The surface this antibody covered was a patchwork: a lysine on a helix, a glutamate on a strand, and beside them a largely nonpolar stretch running out into loops. It belonged to a DUF2218 domain-containing protein, and the binder was an Fv, with VH and VL each numbered sequentially as shown. All the structures and binding effects here came from computation rather than measurement.

The target sequence was: MKSTTHLLTNDGKRIAKRLVNHWKHKFEVQETEQDFKILMPTATITLAPETEQLNVAIDSQLDDHNHLEKVVLDHLNRMAQQEFQVEWQH

The starting design was: VH: QVQLVQSGAEVKKPGASVKVSCKASGYTFTSYRIHWVRQAPGQGLEWMGYINPRNGNTKYAQNFQDRVTMTRDTSISTAYMELSRLRSDDTAVYYCARSLIPGGSHVFQYWGQGTTVTVSS VL: DIVMSQSPSSLSASVGDRVTITCKSSQSVFEDEVGVNLLAWYQQKPGKSPKLLIYWASRRASGVPDRFSGSGSGTDFTLTISSLQPEDFATYYCQQYYSGVTFGQGTKLEIK

Folding the sequences together gives this model.
């Protein structure tokens, strides 16, 4: 199951780096020139910053995507110190 | 198809070292961790540690940390486990195993055939 | 280290029986960030490598028959074989992978 969304922000790279640094203690993380990946036991989270948005993808082995979508968004809100309103695409 | 093929059986004396190889095929070697698990005769499974083939990073179980070295050669898709200062209670079948999914999942879908190491005087 | 305790150590049963094997961890193996228990079950026949049966406590691995099911959460887990077949006589291991990796001591299932 793949879920995607984006956050409207000019600060996408900083937000992504903060989340990666937060989760690197628990999960394997990878950084490329284009994106950051967080490798969870059940899913891969991809954070791809652009100039005016942060693209977020969840590639999950679970059928129920709601829990992880909420966890990822809640963490991104904390890293950005603001509350994003998003719609997840499936 | 995913396959892990290990080196052949070894007979060693106490105090020696053994190096077991595990050649992987059928998938992208650098995307999945290789774990090592041993089983003494009539006993259960004991995890020894893993190597991340992408960067060579390792994590060892505490009771092996001072005696085990895990390495890999990405050019031939092969992982190695070396156990030094062998004792008779190191007699076991040594397995390599690949995780189910990329990254941090430490559940083992694919197993090598096992390598019997016998340590006797 | 998380200690995994299996019960019973051995079990005799007949073809067609329902078999239950339990596994208890010394601390929770529930990963709250992703909402799953990081617990697996393996089958091992003599002279063979282990075979993965169940992961995430309850998800059957590919090719595993429906008669195998896993349940439980936190610290208490159960493998159930609903109607035992001749090929199911083996040793069964639970495994946590929440913090490092540890296995239970095994449960040997023998024909009665």
């Amino acid at each position: 199951m793949k879920s995607t969304t984006h956050l409207l922000t000019n600060d996408g790279k900083r937000i992504a780096k903060r989340l990666v640094n937060h989760w690197k203690h628990k999960f394997e993380v990878q950084e490329t020139e284009q994106d950051f990946k967080i490798l969870m036991p059940t899913a891969t989270i991809t954070l791809a910053p652009e100039t005016e948005q942060l693209n977020v993808a969840i590639d999950s082995q679970l059928d129920d995507h709601n829990h992880l979508e909420k966890v990822v968004l809640d963490h991104l809100n904390r890293m950005a110190q603001q509350e994003f309103q998003v719609e997840w695409q499936h | 198809q995913v396959q892990l093929v290990q080196s052949g059986a070894e007979v060693k004396k106490p105090g020696a070292s053994v190096k077991v190889s595990c050649k992987a095929s059928g998938y992208t070697f650098t995307s999945y961790r290789i774990h090592w698990v041993r089983q003494a005769p009539g006993q259960g499974l004991e995890w020894m540690g893993y190597i991340n083939p992408r960067n060579g990073n390792t994590k060892y179980a505490q009771n092996f940390q001072d005696r085990v070295t895990m390495t890999r050669d990405t050019s031939i898709s092969t992982a190695y486990m070396e156990l030094s200062r062998l004792r008779s209670d190191d007699t076991a079948v040594y397995y390599c195993a690949r995780s189910l999914i990329p990254g941090g999942s430490h559940v083992f879908q694919y197993w090598g055939q096992g390598t019997t190491v016998t340590v006797s005087s | 280290d998380i200690v995994m305790s299996q019960s019973p150590s051995s079990l005799s049963a007949s073809v067609g029986d329902r078999v239950t094997i339990t596994c208890k961890s010394s601390q929770s193996v529930f990963e709250d960030e992703v909402g799953v228990n990081l617990l697996a079950w393996y089958q091992q026949k003599p002279g063979k490598s282990p075979k993965l049966l169940i992961y995430w406590a309850s998800r059957r691995a590919s090719g595993v028959p429906d008669r195998f099911s896993g349940s439980g959460s936190g610290t208490d887990f159960t493998l159930t074989i609903s109607s035992l077949q001749p090929e199911d006589f083996a040793t069964y291991y639970c495994q946590q992978y929440y913090s490092g990796v540890t296995f239970g001591q095994g449960t040997k299932l023998e024909i009665k």

At the outset, VH Arg33 and Asn52 held target Glu28, while VL Glu31, Asp32 and Glu33 gathered around target Lys26. VL Val34, Val36, Leu38 and Trp56 covered the target from Met40 to Thr42.

Round one made the change VH G104P in CDR-H3, where the glycine had grazed target Glu28 and Leu39. It was predicted to impair binding severely. No reliable pose emerged, so why proline fared badly in this setting remained open.

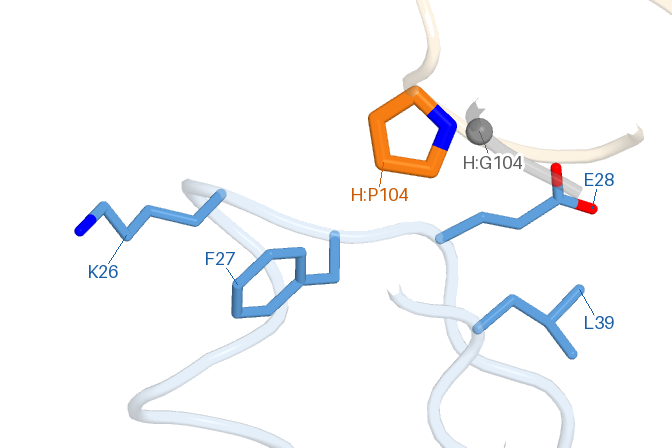
VH G104P is shown with the old residue in gray, the new in orange, and target Lys26, Phe27, Glu28 and Leu39 in blue. Each close-up shows one of several predicted models, with close polar atoms joined by dashes; the text follows the consensus of the predictions, so the two can differ.

Round two combined VH S105V with VL V34Y and V36W. The serine had brushed target Pro41, both valines had rested on Thr42, and Val34 also met Met40. The set was computed to be strongly unfavorable, and the complex could not be placed with confidence. The aromatic rings may have been too bulky, though no change was tested alone.

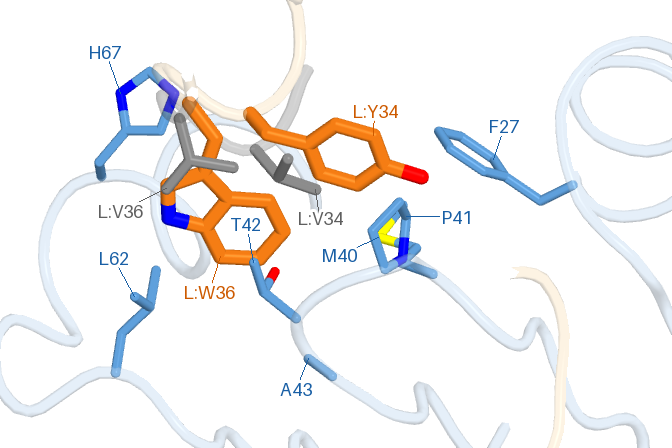
VL V34Y and V36W are laid onto the earlier pose, near target Met40, Thr42 and Leu62.

Round three tried VL E33I in CDR-L1. The glutamate had lain against target Lys26 and Phe27, forming a salt bridge with the lysine. The modelled interaction got much stronger, and this became the best design so far. Isoleucine nestled against target Trp23, Phe27 and Met40, and its backbone hydrogen-bonded to His67. Covering those nonpolar groups probably outweighed the losses, which included the neighboring salt bridge from VL Asp32.

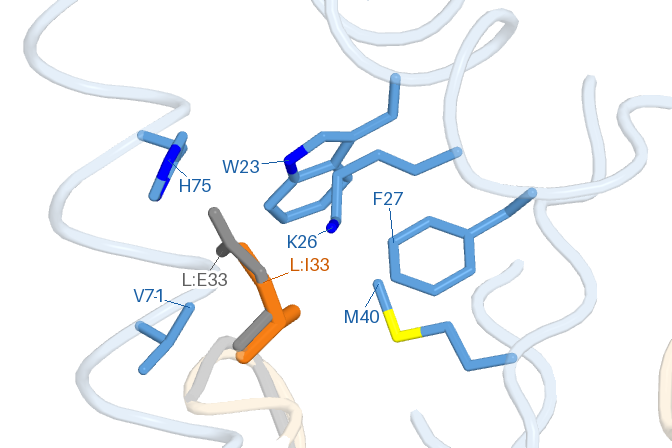
VL E33I is shown with target Trp23, Lys26, Phe27 and Met40.

Round four brought VH R33K together with VL V34R and W56Q. The arginine had paired with target Glu28, the valine had touched Met40 and Thr42, and the tryptophan had covered Thr42, Gln61 and Leu62. Predicted binding fell sharply, leaving no dependable pose. Disturbing a salt bridge while making nonpolar contacts polar was perhaps too much at once.

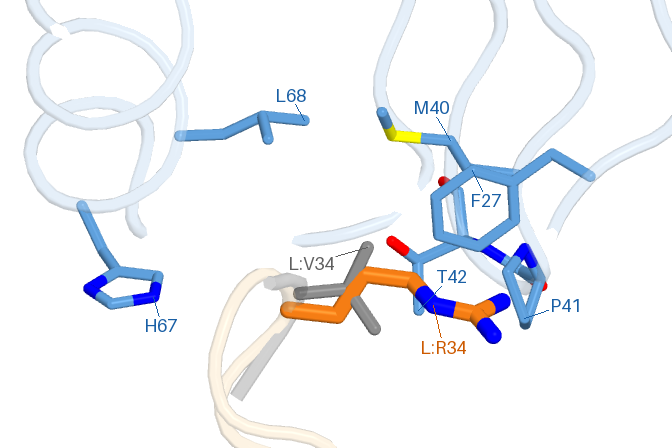
VL V34R is laid onto the earlier pose, near target Phe27, Met40 and Thr42.

Round five made only VL V36L, at a valine touching target Thr42 and Leu62. The change was computed to be highly unfavorable. Leucine kept Leu62 but lost Thr42, suggesting that valine's compact, branched shape mattered more than greasiness alone.

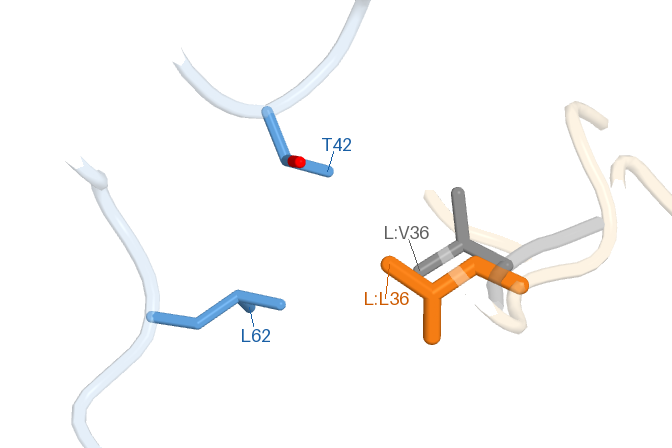
VL V36L is shown with target Thr42 and Leu62.

Round six turned to VH I101R in CDR-H3, where isoleucine had leaned on target Gln61. This was predicted to improve binding and was carried forward. Arginine lay along target Thr42, Ala43 and Gln61, hydrogen-bonding to Thr44, Gln61 and the backbone of Met40 and Pro41. Its long reach and donor-rich tip likely satisfied polar groups that isoleucine could not.

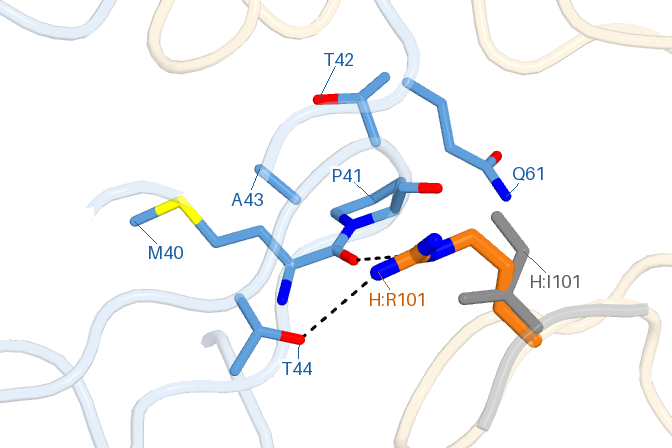
VH I101R is shown with target Met40 through Thr44 and Gln61.

Round seven combined VL E31L, V36N and W56I. The glutamate had paired with target Lys26, while the other two had shared Thr42 and Leu62, with tryptophan also reaching Gln61. The modelled interaction became far weaker. Leucine found target Pro41, asparagine kept only Leu62, and isoleucine hardly reached the surface. The lost salt bridge and thinner packing may both have contributed.

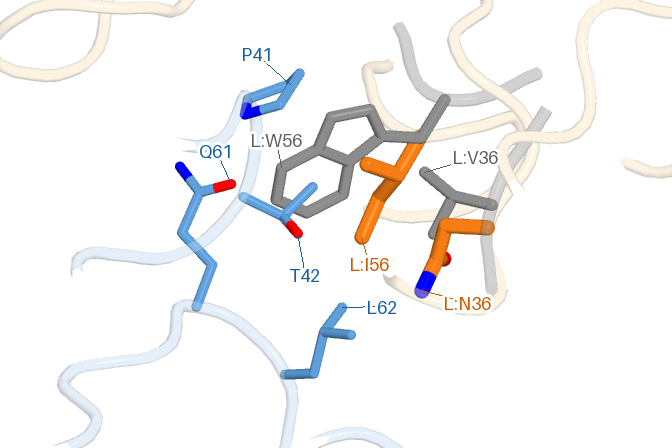
VL W56I and V36N are shown with target Pro41, Thr42, Gln61 and Leu62.

Round eight tested VH S99N, at a CDR-H3 position with no lasting target contact. Predicted binding was essentially unchanged, and serine stayed. Asparagine did not engage the target either, which probably explained the indifference.

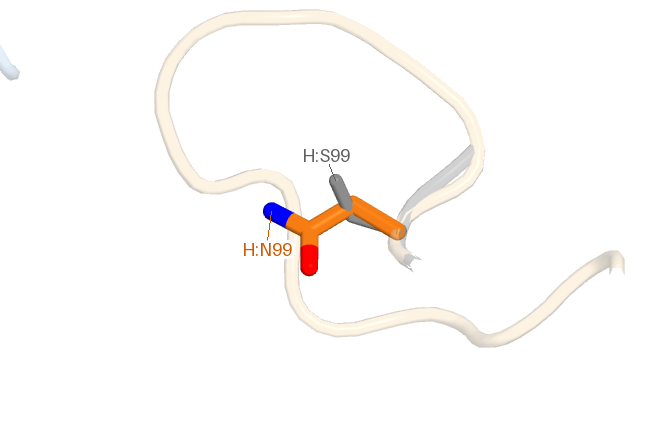
VH S99N is shown with no target residue near enough to draw.

Round nine joined VH P102W and G104R with VL W56V. The proline and glycine had skimmed target Leu39, the glycine also Glu28, and the tryptophan had covered Thr42, Gln61 and Leu62. Together they were predicted to impair binding greatly. The new tryptophan met target Thr42, Thr44 and Gln61, and arginine reached Phe27 and the Lys26 backbone, but valine scarcely touched Thr42. VH Arg101 lost part of its network, so the new contacts may have displaced better ones.

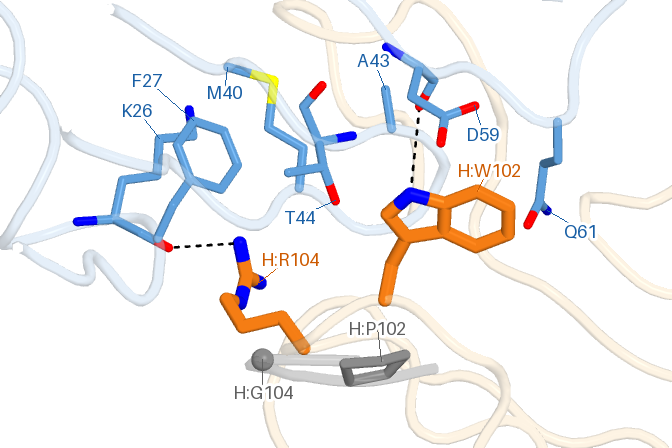
VH P102W and G104R are shown with target Lys26, Phe27, Thr44 and Gln61.

Round ten made VL D32S, where aspartate had a backbone hydrogen bond to target His67. The computed effect was neutral, and the change was not kept. Serine made the same bond, which presumably depended little on the side chain.

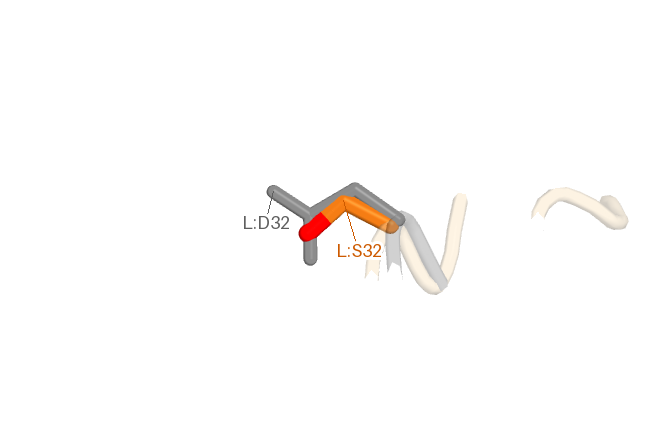
VL D32S is shown without any target residue drawn.

Round eleven tried VH G103P, at a glycine lightly touching target Glu28 and Leu39. The modelled interaction held about level, so glycine remained. Proline grazed target Thr44, VH Arg33 and Tyr50 gained contacts with Glu28, and VH Pro102 met Pro41. VH Arg101 lost contacts, however, and the shifts seemed to cancel.

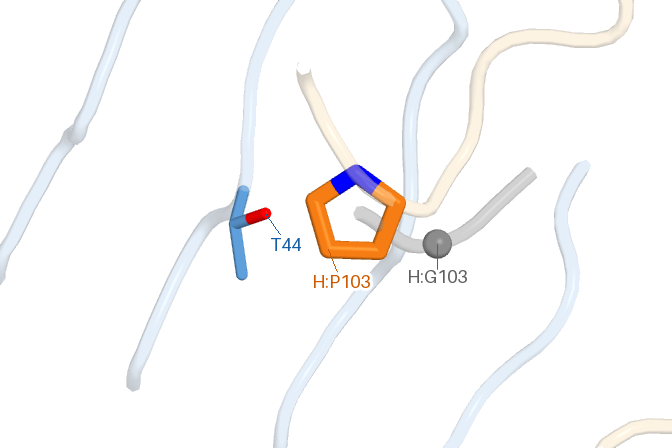
VH G103P is shown near target Thr44, with the old binder laid onto the new pose.

Round twelve combined VH N52D with VL I33V and W56V. Asparagine had hydrogen-bonded to target Glu28, isoleucine had sat among Trp23, Lys26, Phe27, Met40 and Val71, and tryptophan had covered Thr42, Gln61 and Leu62. Predicted binding hardly moved, and none was adopted. Aspartate put like charge beside target Glu28, VL Val33 kept Trp23, Phe27 and Met40, and VL Val56 made only glancing contact. New contacts from VH Ser105 to target Pro41 may have compensated.

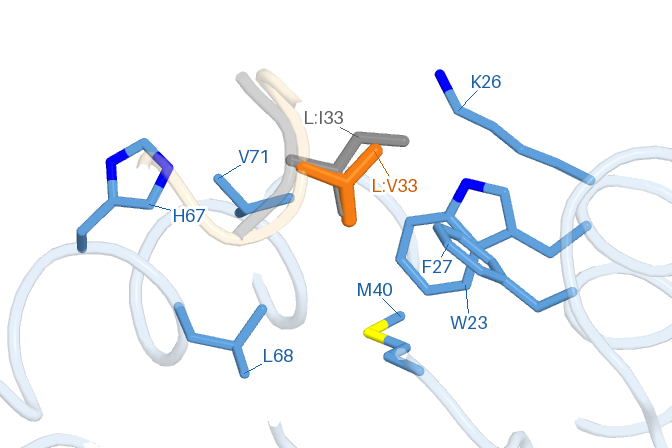
VL I33V is shown with target Trp23, Phe27, Met40 and Val71.

Round thirteen made VH G104V with VL E31D and Y98D. The glycine had skimmed target Glu28 and Leu39, the glutamate had paired with Lys26, and the tyrosine had brushed that lysine. The combination was computed to be very unfavorable. Valine met target Phe27 and Glu28, VL Asp31 kept the salt bridge, and VL Asp98 made no lasting contact. The cost may have lain elsewhere, as VH Arg101 lost target Ala43 and Thr44, and VL Ile33 lost Met40.

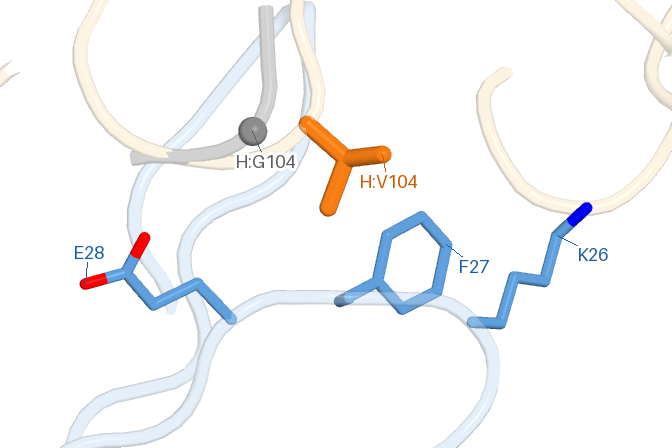
VH G104V is shown with target Lys26, Phe27 and Glu28.

Round fourteen grouped VH R101G and Q109K with VL D32F. Arginine had engaged target Met40 through Thr44 and Gln61, glutamine had no steady partner, and aspartate had its backbone bond to His67. The modelled interaction got weaker. Phenylalanine kept that bond and leaned on His67, but neither glycine nor lysine engaged the target. Losing the arginine's network was the likeliest cause, though it was not isolated.

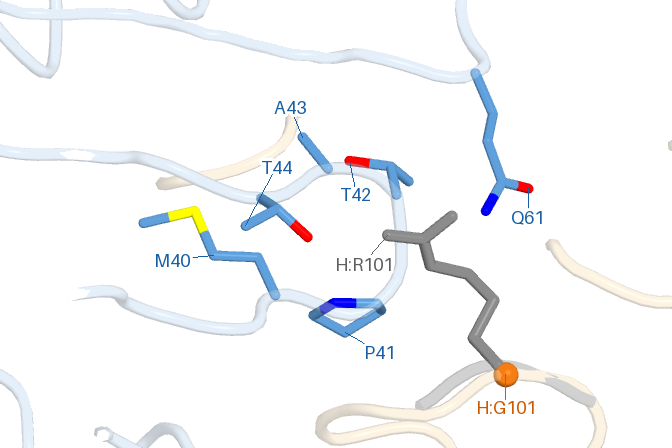
VH R101G is shown with target Met40 through Thr44 and Gln61.

Round fifteen tested VH G103A, again at the glycine grazing target Glu28 and Leu39. It was predicted to impair binding. Alanine settled against Leu39, and since proline had been tolerated here, the contacts offered no clear explanation.

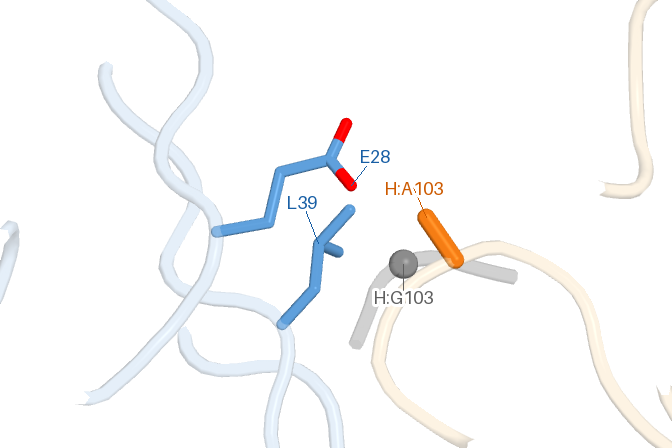
VH G103A is shown with target Glu28 and Leu39.

Round sixteen combined VH L100T, G104P and V107D. The leucine and valine had no steady target partners, and the glycine had just reached Glu28 and Leu39. The set was computed to be favorable and was kept. Proline now lay against target Phe27, Leu39, Met40 and Pro41, while threonine and aspartate stayed off the interface and VH Arg101 lost its bond to Thr44. The same proline had fared badly in round one, so its companions, or the changes adopted in between, probably let the loop accommodate it.

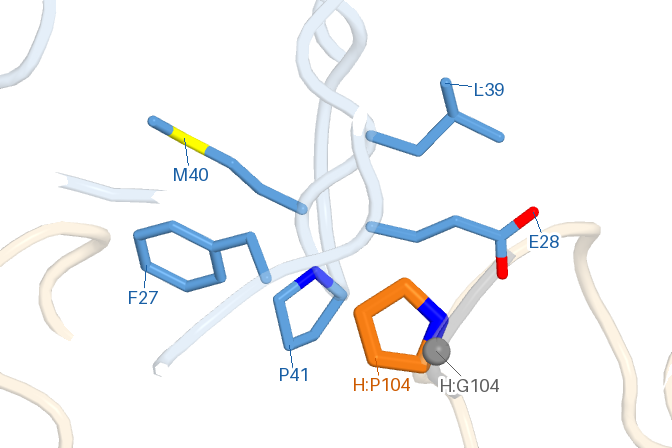
VH G104P is shown with target Phe27, Leu39, Met40 and Pro41.

That variant was the best overall, carrying VH L100T, I101R, G104P and V107D with VL E33I. Its predicted binding was far better than the start's, and its interface was modelled with confidence.

The final design was: VH: QVQLVQSGAEVKKPGASVKVSCKASGYTFTSYRIHWVRQAPGQGLEWMGYINPRNGNTKYAQNFQDRVTMTRDTSISTAYMELSRLRSDDTAVYYCARSTRPGPSHDFQYWGQGTTVTVSS VL: DIVMSQSPSSLSASVGDRVTITCKSSQSVFEDIVGVNLLAWYQQKPGKSPKLLIYWASRRASGVPDRFSGSGSGTDFTLTISSLQPEDFATYYCQQYYSGVTFGQGTKLEIK

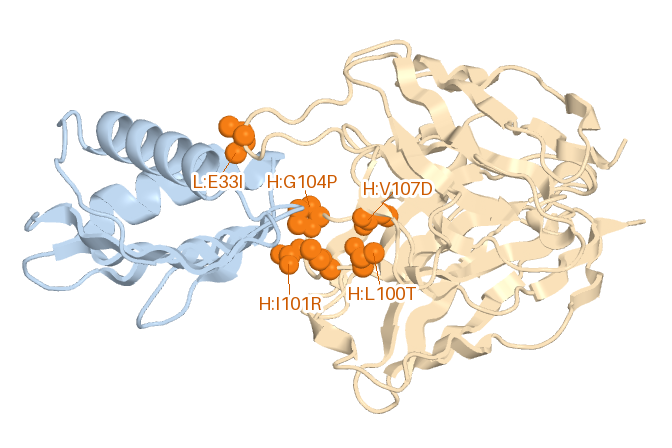
The whole final complex is shown with the target in pale blue, the binder in pale orange, and side chains differing from the start as orange spheres.

So what did this target want? The predictions favored a branched nonpolar side chain at VL 33, against target Trp23, Phe27 and Met40, and arginine at VH 101, offering hydrogen bonds to the loop around target Pro41. They favored proline at VH 104 only in the final combination. The best design also kept compact valines at VL 34 and 36, VL Leu38 and Trp56 for packing, VL Glu31 opposite target Lys26, and VH Arg33, Asn52 and Arg54 around target Glu28.

The predictions argued against glutamate at VL 33, leucine at VL 36 and alanine at VH 103. Less certainly, since the changes came in groups, they discouraged bulky residues at VL 34 and 36 and smaller ones at VL 56, although one combination tolerated valine there. Above all, they favored side chains that suited their surroundings, since an added contact alone did not guarantee a stronger modelled interaction.